The target is the bacterial twitching motility protein PilT.

Target sequence: MKLLLDTHAFLWWITGSEHLSEPARAAIADGANEVYFSAASGWELAIKASLGRVVLPDALEEFMSEQLATNGFDVLPIHLRHALGVRGLPDLHRDPFDRILIAQAIAEGMSLVSGDPRITQYRADVLW

Starting nanobody, numbered sequentially along the chain: EVQLVESGGGLVQAGDSLRLSCTASGRTRFIQGMAWFRQAPGKEREFVSVIIWKDGRTDYADSVRGRFSISADSAKNTVYLQMNSLKPEDTAVYYCAVLLVSLDPRLGDPGDYQHWGQGTQVTVSS

Predicted structure:
């Protein structure tokens, strides 16, 4: 399977958090799965760190590069079709980072790893 | 990999003071802060205090606020917990934890900490 991590799922994985569900943990740990980290999540983390809403290293680029390599996660860039795909999503909630992740998951045929019940209302395949 | 070594635990009487320390070693480059948690017999691990190295911000559980003081030497990846006016209710194993990243500005959830020490016993008799 191709898995796309939401921002929380990524952070919960690298910190070993109990908030990450056991099915999500098992899927991420399964070497048969391809695990992706979106550039949109990187953008969200950069914004949240600058606002003090998360605690992240100052050397964020270097930290992220090390975590992605250590965990074998691939980076999913934001393509124009992902950004334009947001237009077709129903207006069920307003977080732009969630909306672009949903659009990416649909466009790339990925299962979105997310525990947010609001995301399950979209047509994306959600794993939790 | 990060290794944590706690020290300073022991047996004291109610009203006494005790100072814990914890040093992180190994892959310490991205440590953003350190915290203390404690676990009394038959209870869940609970937050005690945290210090963030970047700005020196501290926070405390309500049960220890005003009695406990956290401090750090971030250059040595070392955190200290000064515990004053100890009560029998403070009896627990005290764990040091490192903070690499946190999604929760409250910082009190043990599930958000990646690396933990083996703990040091604090026993307060009355």
């Amino acid at each position: 399977m191709k898995l796309l991590l939401d921002t929380h799922a990524f952070l919960w994985w690298i910190t070993g958090s109990e908030h990450l569900s056991e099915p999500a943990r098992a899927a991420i740990a399964d070497g048969a799965n391809e695990v992706y980290f979106s550039a949109a999540s990187g953008w969200e983390l950069a914004i949240k760190a600058s606002l003090g809403r998360v605690v992240l290293p100052d050397a964020l680029e270097e930290f992220m590069s090390e975590q992605l390599a250590t965990n074998g996660f691939d980076v999913l860039p934001i393509h124009l079709r992902h950004a334009l795909g947001v237009r077709g999503l129903p207006d069920l909630h307003r977080d732009p980072f969630d909306r672009i992740l949903i659009a990416q998951a649909i466009a790339e045929g990925m299962s979105l790893v997310s525990g947010d019940p609001r995301i399950t209302q979209y047509r994306a395949d959600v794993l939790w | 990999e990060v290794q944590l070594v706690e020290s300073g635990g022991g047996l004291v009487q109610a009203g006494d003071s005790l100072r814990l320390s914890c040093t992180a070693s190994g892959r310490t480059r991205f440590i953003q802060g350190m915290a203390w948690f404690r676990q009394a017999p038959g209870k869940e691990r609970e937050f005690v205090s945290v210090i963030i190295w970047k700005d020196g911000r501290t926070d405390y559980a309500d049960s220890v606020r005003g009695r406990f003081s956290i401090s750090a030497d971030s250059a040595k990846n070392t955190v200290y917990l000064q515990m004053n006016s100890l009560k029998p209710e403070d009896t627990a194993v005290y764990y040091c934890a490192v903070l690499l990243v946190s999604l929760d500005p409250r910082l009190g959830d043990p599930g958000d900490y990646q690396h933990w020490g083996q703990g040091t016993q604090v026993t307060v008799s009355s």

Every structure here is predicted, and every effect on binding reflects a model's judgment of the interface rather than a measurement.

What does p.Leu100Glu do in the nanobody's CDR3? By the model, this mutant is far more likely to bind, and it becomes the incumbent. Leucine only grazes the target's Val55, while glutamate also brushes Leu56, Pro57 and Phe63. Elsewhere, the binder's Arg27 settles against target Glu66, and its Lys54 loses a salt bridge to target Asp58. These modest changes do not explain so large a gain.

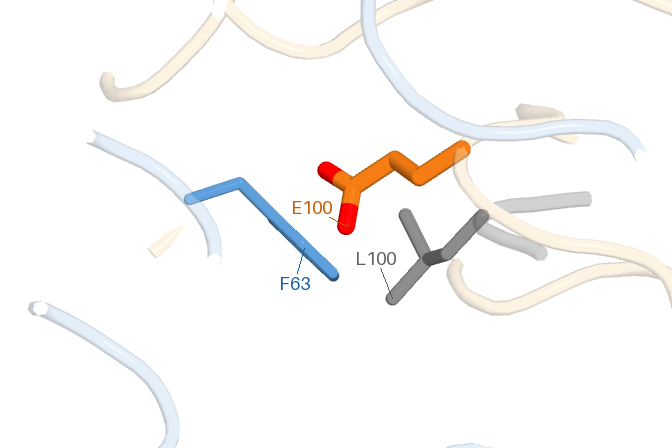
p.Leu100Glu beside target Phe63, with the old side chain in gray, the new one in orange and the target in blue. Each close-up shows one of several predicted models, with close polar atoms joined by dashes; a bond that most other predictions lack is treated as absent in the text.

How does p.Gln114Leu, further along CDR3, fare? The model finds it less likely to bind than the incumbent. Glutamine hardly reaches the target's Thr15, whereas leucine packs against Ile14, Thr15 and Phe63. But binder Val101 loses target Thr15 and binder Leu103 loses Trp12, each finding another partner, so the added packing may come at the cost of the loop's fit.

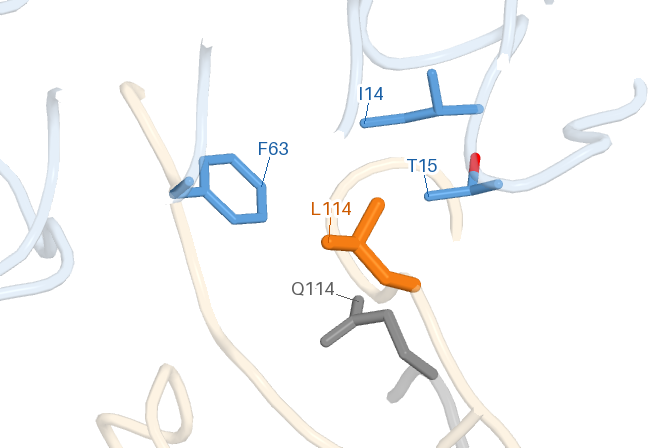
p.Gln114Leu with target Ile14, Thr15 and Phe63.

What about p.Ser102Val, in the middle of CDR3? Binding becomes less likely, by the model. Both residues rest on the target's Val55 and form a backbone-to-backbone hydrogen bond with it. The binder's Leu99, however, loses Val55, and its Leu103 loses Trp12, suggesting that a branched side chain disturbs its neighbors.

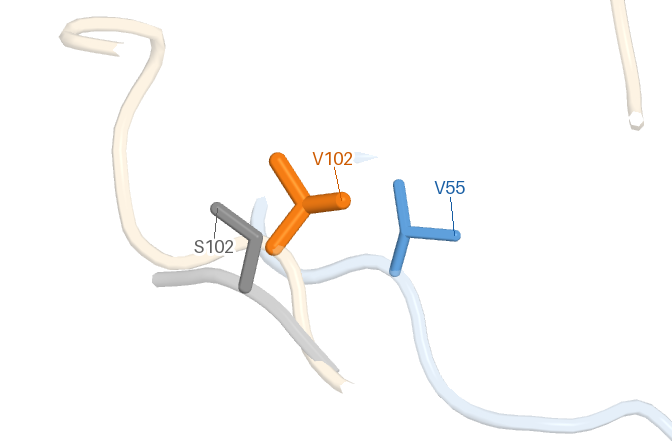
p.Ser102Val with target Val55.

What happens in CDR1 with p.Arg27Phe? This mutant is predicted to be less likely to bind. Arginine lies against Glu66 on a target helix and forms a salt bridge with it, while phenylalanine finds no lasting contact. An uncharged ring cannot replace that charge pairing, which probably accounts for the drop.

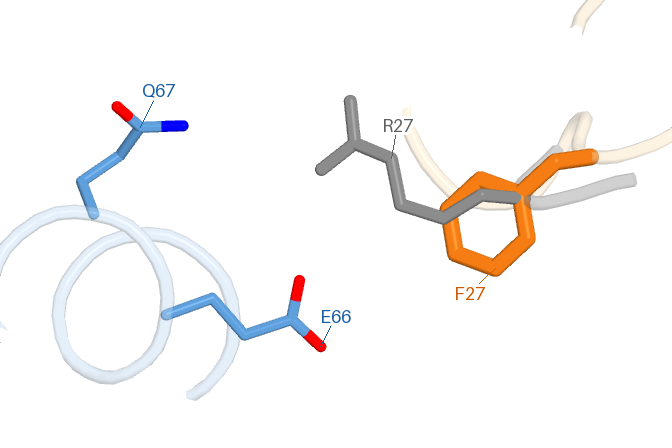
p.Arg27Phe with target Glu66 and Gln67.

And p.Gln32Val, also in CDR1? The model rates it more likely to bind, making it the new incumbent. Glutamine lies against Val55, Leu56 and Pro57 in a target loop. Valine keeps Val55 and Pro57, and the salt bridge from the binder's CDR2 residue Lys54 to target Asp58 returns. A compact, nonpolar side chain plausibly suits this greasy stretch better than an amide.

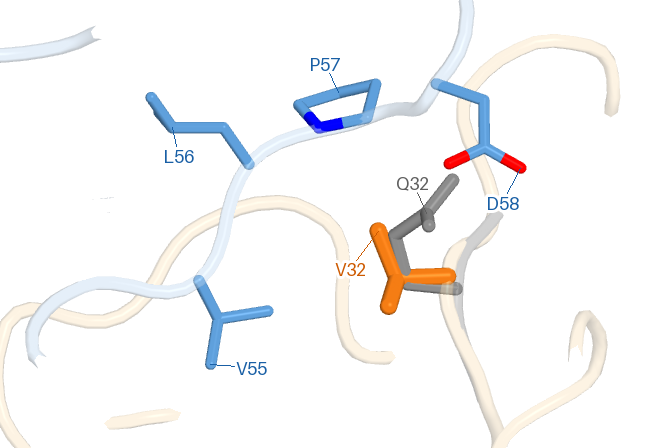
p.Gln32Val with target Val55, Leu56, Pro57 and Asp58.

How does CDR3 respond to p.Leu103Phe? The mutant is less likely to bind, according to the model. Leucine sits against His8, Leu11 and Trp12 on a target helix, and phenylalanine keeps all three while adding Val54. The contacts show no obvious penalty, though the rigid ring may be an awkward fit.

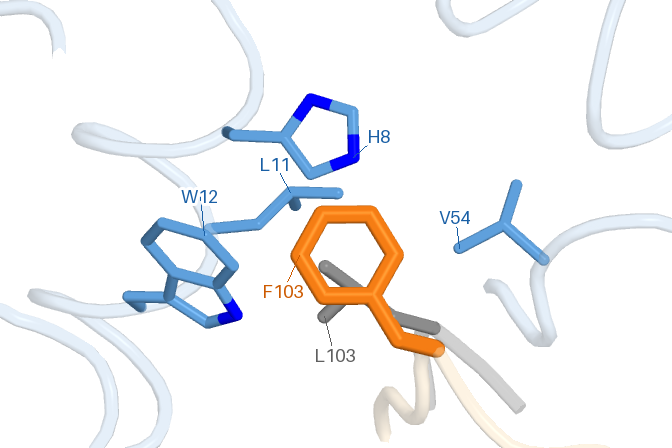
p.Leu103Phe with target His8, Leu11, Trp12 and Val54.

What comes of p.Leu107Ala in the same loop? The predicted likelihood of binding falls. Leucine just skims the target's Val55, and alanine makes no steady contact. Binder Asp109 gains a hydrogen bond to target His19 and binder Gln114 packs on Thr15, but binder Leu99 comes away from Val55. Leu107 may help hold CDR3 in shape.

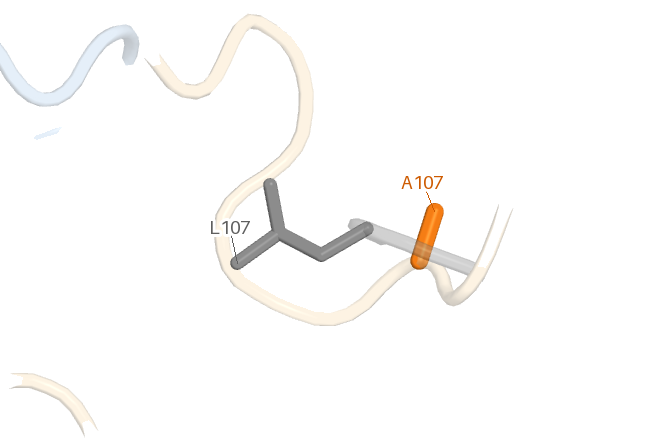
p.Leu107Ala, with the old binder laid onto the new pose and no target residue close enough to draw.

What does position 102 make of p.Ser102Tyr? The model considers this mutant far less likely to bind. Tyrosine retains serine's backbone hydrogen bond and packing with target Val55. Yet binder Leu99 again loses Val55, and binder Phe30 loses Ala59. New contacts with the target's Val54, His19 and Thr15 do not compensate, and the bulky ring may be nudging the binder out of place.

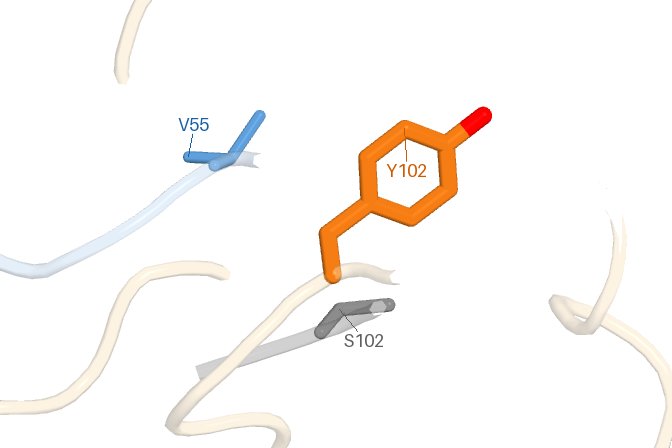
p.Ser102Tyr with target Val55.

What if p.Glu100Leu restores the original residue, now alongside Val32? By the model, binding is far less likely. Glutamate's light touches on target Val55, Leu56, Pro57 and Phe63 shrink to Val55 and Pro57. Binder Val32 gains Leu56, while binder Leu99 loses Val55. The preference for glutamate thus holds in both backgrounds, perhaps through an effect on loop shape, and Glu100 stays.

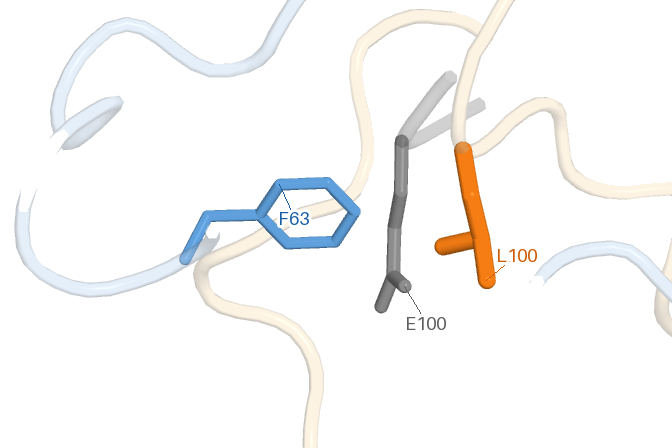
p.Glu100Leu with target Phe63.

Where does p.Phe30Leu lead in CDR1? It yields a mutant that the model finds less likely to bind. Phenylalanine nestles among the target's Pro57, Ala59, Glu62 and Phe63, but leucine lands on Ile14 and Thr15 as the pose shifts. Despite a few new contacts, the salt bridges from binder Arg27, Arg29 and Lys54 to target Glu66, Glu62 and Asp58 all break. The ring appears to anchor the binder's orientation.

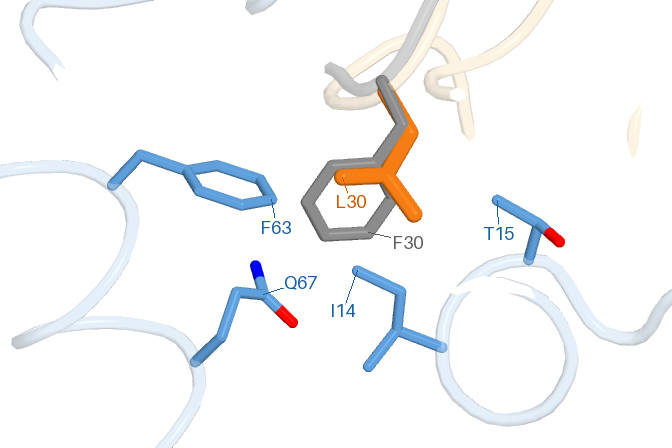
p.Phe30Leu with target Ile14, Thr15, Phe63 and Gln67, the old binder laid onto the new pose.

How does p.Leu103Met compare? The model sees it as about equally likely to bind, so the incumbent stays. Methionine packs against the same target residues as leucine: His8, Leu11 and Trp12. Similar in size and also nonpolar, it seems to do much the same job.

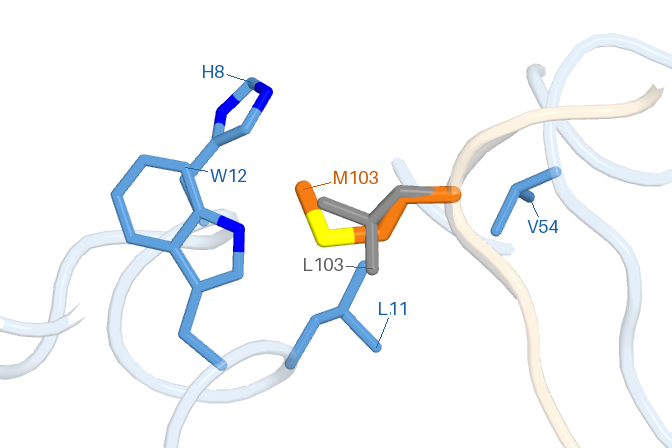
p.Leu103Met with target His8, Leu11, Trp12 and Val54.

What is the effect of p.Pro105Leu in CDR3? Binding is predicted to be less likely. Proline rests against the target's Arg53, whereas leucine only brushes Gly52 and Val55. Binder Arg106 picks up a hydrogen bond to target His19, but binder Leu99 loses Val55. Proline restricts the backbone, so replacing it may loosen the loop.

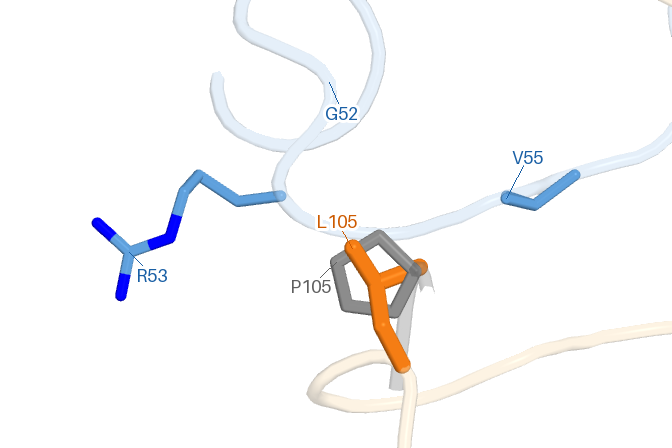
p.Pro105Leu with target Gly52, Arg53 and Val55.

What about a positive charge, with p.Ser102Lys? This mutant comes out far less likely to bind in the model. The backbone hydrogen bond and packing with target Val55 survive, and binder Val32 gains Leu56. However, binder Leu99 loses Val55, and binder Lys54 loses its bridge to Asp58. Valine, tyrosine and lysine all trail serine, which suggests that this position needs a small side chain.

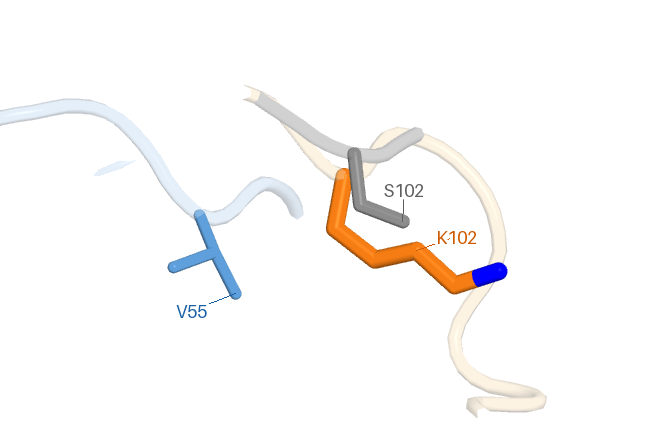
p.Ser102Lys with target Val55.

And a positive charge by way of p.Pro105Arg? The model judges it less likely to bind. Proline's packing on target Arg53 gives way to glancing contact with Gly52 and Arg53. Binder Val32 gains Leu56, and binder Leu99 again parts from Val55. Like charges may repel here, but leucine's result points to the missing proline as a shared cause.

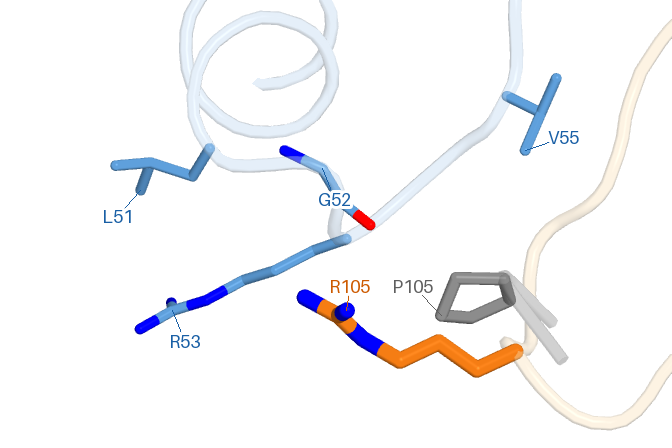
p.Pro105Arg with target Leu51, Gly52, Arg53 and Val55.

What does one extra carbon do in p.Val101Ile? It makes binding less likely, by the model. This CDR3 valine packs against the target's Thr15, Leu56 and Phe63, and isoleucine trades Thr15 for Leu11. Binder Glu100 now packs on Phe63, and binder Leu103 reaches Thr7 and Leu45. The added contacts may reflect a loop displaced from a spot that valine already fills.

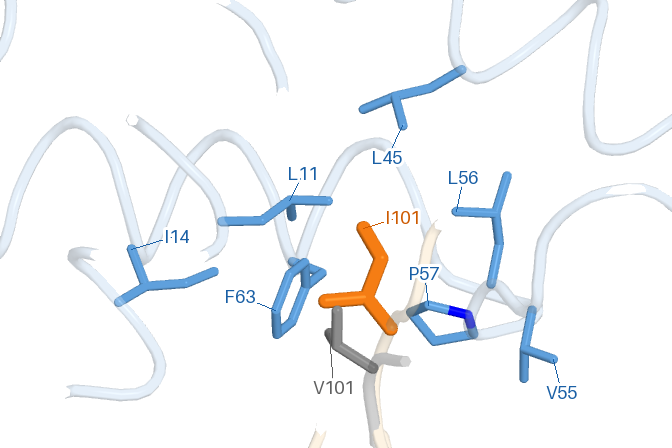
p.Val101Ile with target residues including Leu11, Leu56 and Phe63.

How does a negative charge fare in p.Pro105Glu? The mutant is far less likely to bind, the model predicts. Glutamate keeps proline's contact with target Arg53 and adds Gly52, but forms no salt bridge. Binder Gln114 gains Thr15, while binder Phe30 loses Ala59. Losing proline's rigidity fits all three substitutions here, though the contacts do not explain the size of this drop.

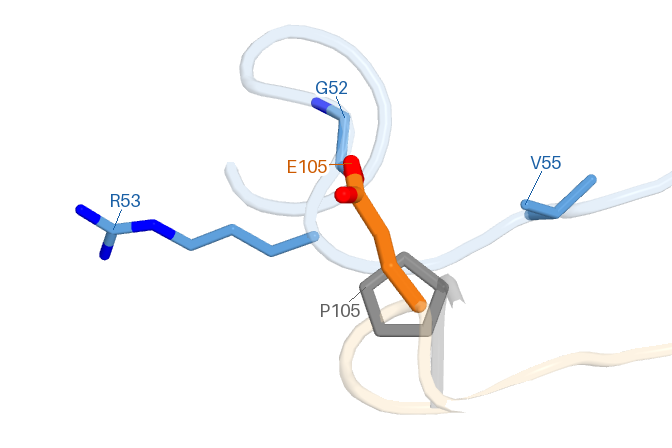
p.Pro105Glu with target Gly52, Arg53 and Val55.

What does the same side chain do in p.Leu103Glu? By the model, this mutant is more likely to bind, and it takes over as incumbent. Where leucine simply packs against the target's His8, Leu11 and Trp12, glutamate hydrogen-bonds to His8 and Trp12 while still packing on Leu11 and Trp12. Both rings carry nitrogens that can donate hydrogen bonds, which probably explains why a carboxylate outdoes leucine, methionine and phenylalanine.

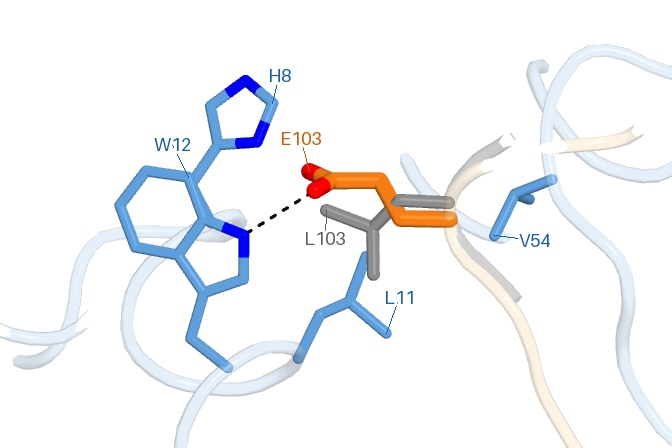
p.Leu103Glu with target His8, Leu11, Trp12 and Val54.

The best design overall carries p.Gln32Val, p.Leu100Glu and p.Leu103Glu. The model is confident in its interface and rates it far more likely to bind than the starting nanobody.

Its sequence: EVQLVESGGGLVQAGDSLRLSCTASGRTRFIVGMAWFRQAPGKEREFVSVIIWKDGRTDYADSVRGRFSISADSAKNTVYLQMNSLKPEDTAVYYCAVLEVSEDPRLGDPGDYQHWGQGTQVTVSS

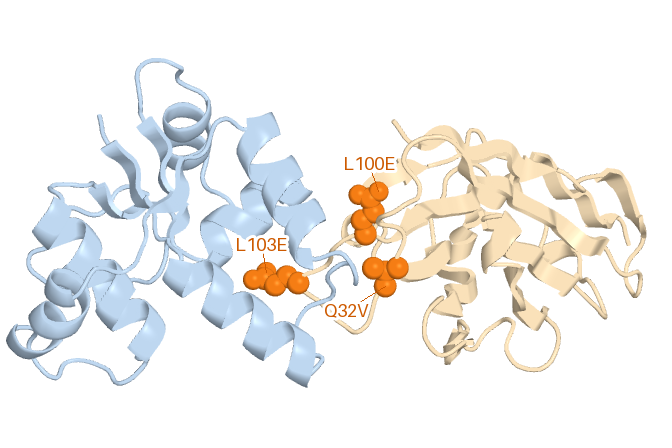
The final complex, with the target in pale blue, the binder in pale orange and the side chains that differ from the start as orange spheres.

So what does this target want from a binder? The predictions favor a closely fitted cover for its Val55 to Pro57 loop and nearby Phe63: a compact nonpolar residue at binder position 32, an aromatic ring at 30, valine at 101, and a small serine at 102, whose backbone pairs with Val55. Binder Leu99 is never mutated, but many weaker mutants lose its contact with Val55.

Around that core, the predictions favor matching polar groups. Binder Arg27 meets the target's Glu66, as the untested Arg29 meets Glu62 and Glu66 and the untested Lys54 meets Asp58, while Glu103 accepts hydrogen bonds from His8 and Trp12. They also strongly favor glutamate over leucine at 100, for reasons the contacts leave open. They disfavor extra bulk at 101 and 102, phenylalanine at 27 or 103, leucine at 30 or 114, replacing Pro105 and trimming Leu107. On this surface, more hydrophobic contact does not by itself improve predicted binding.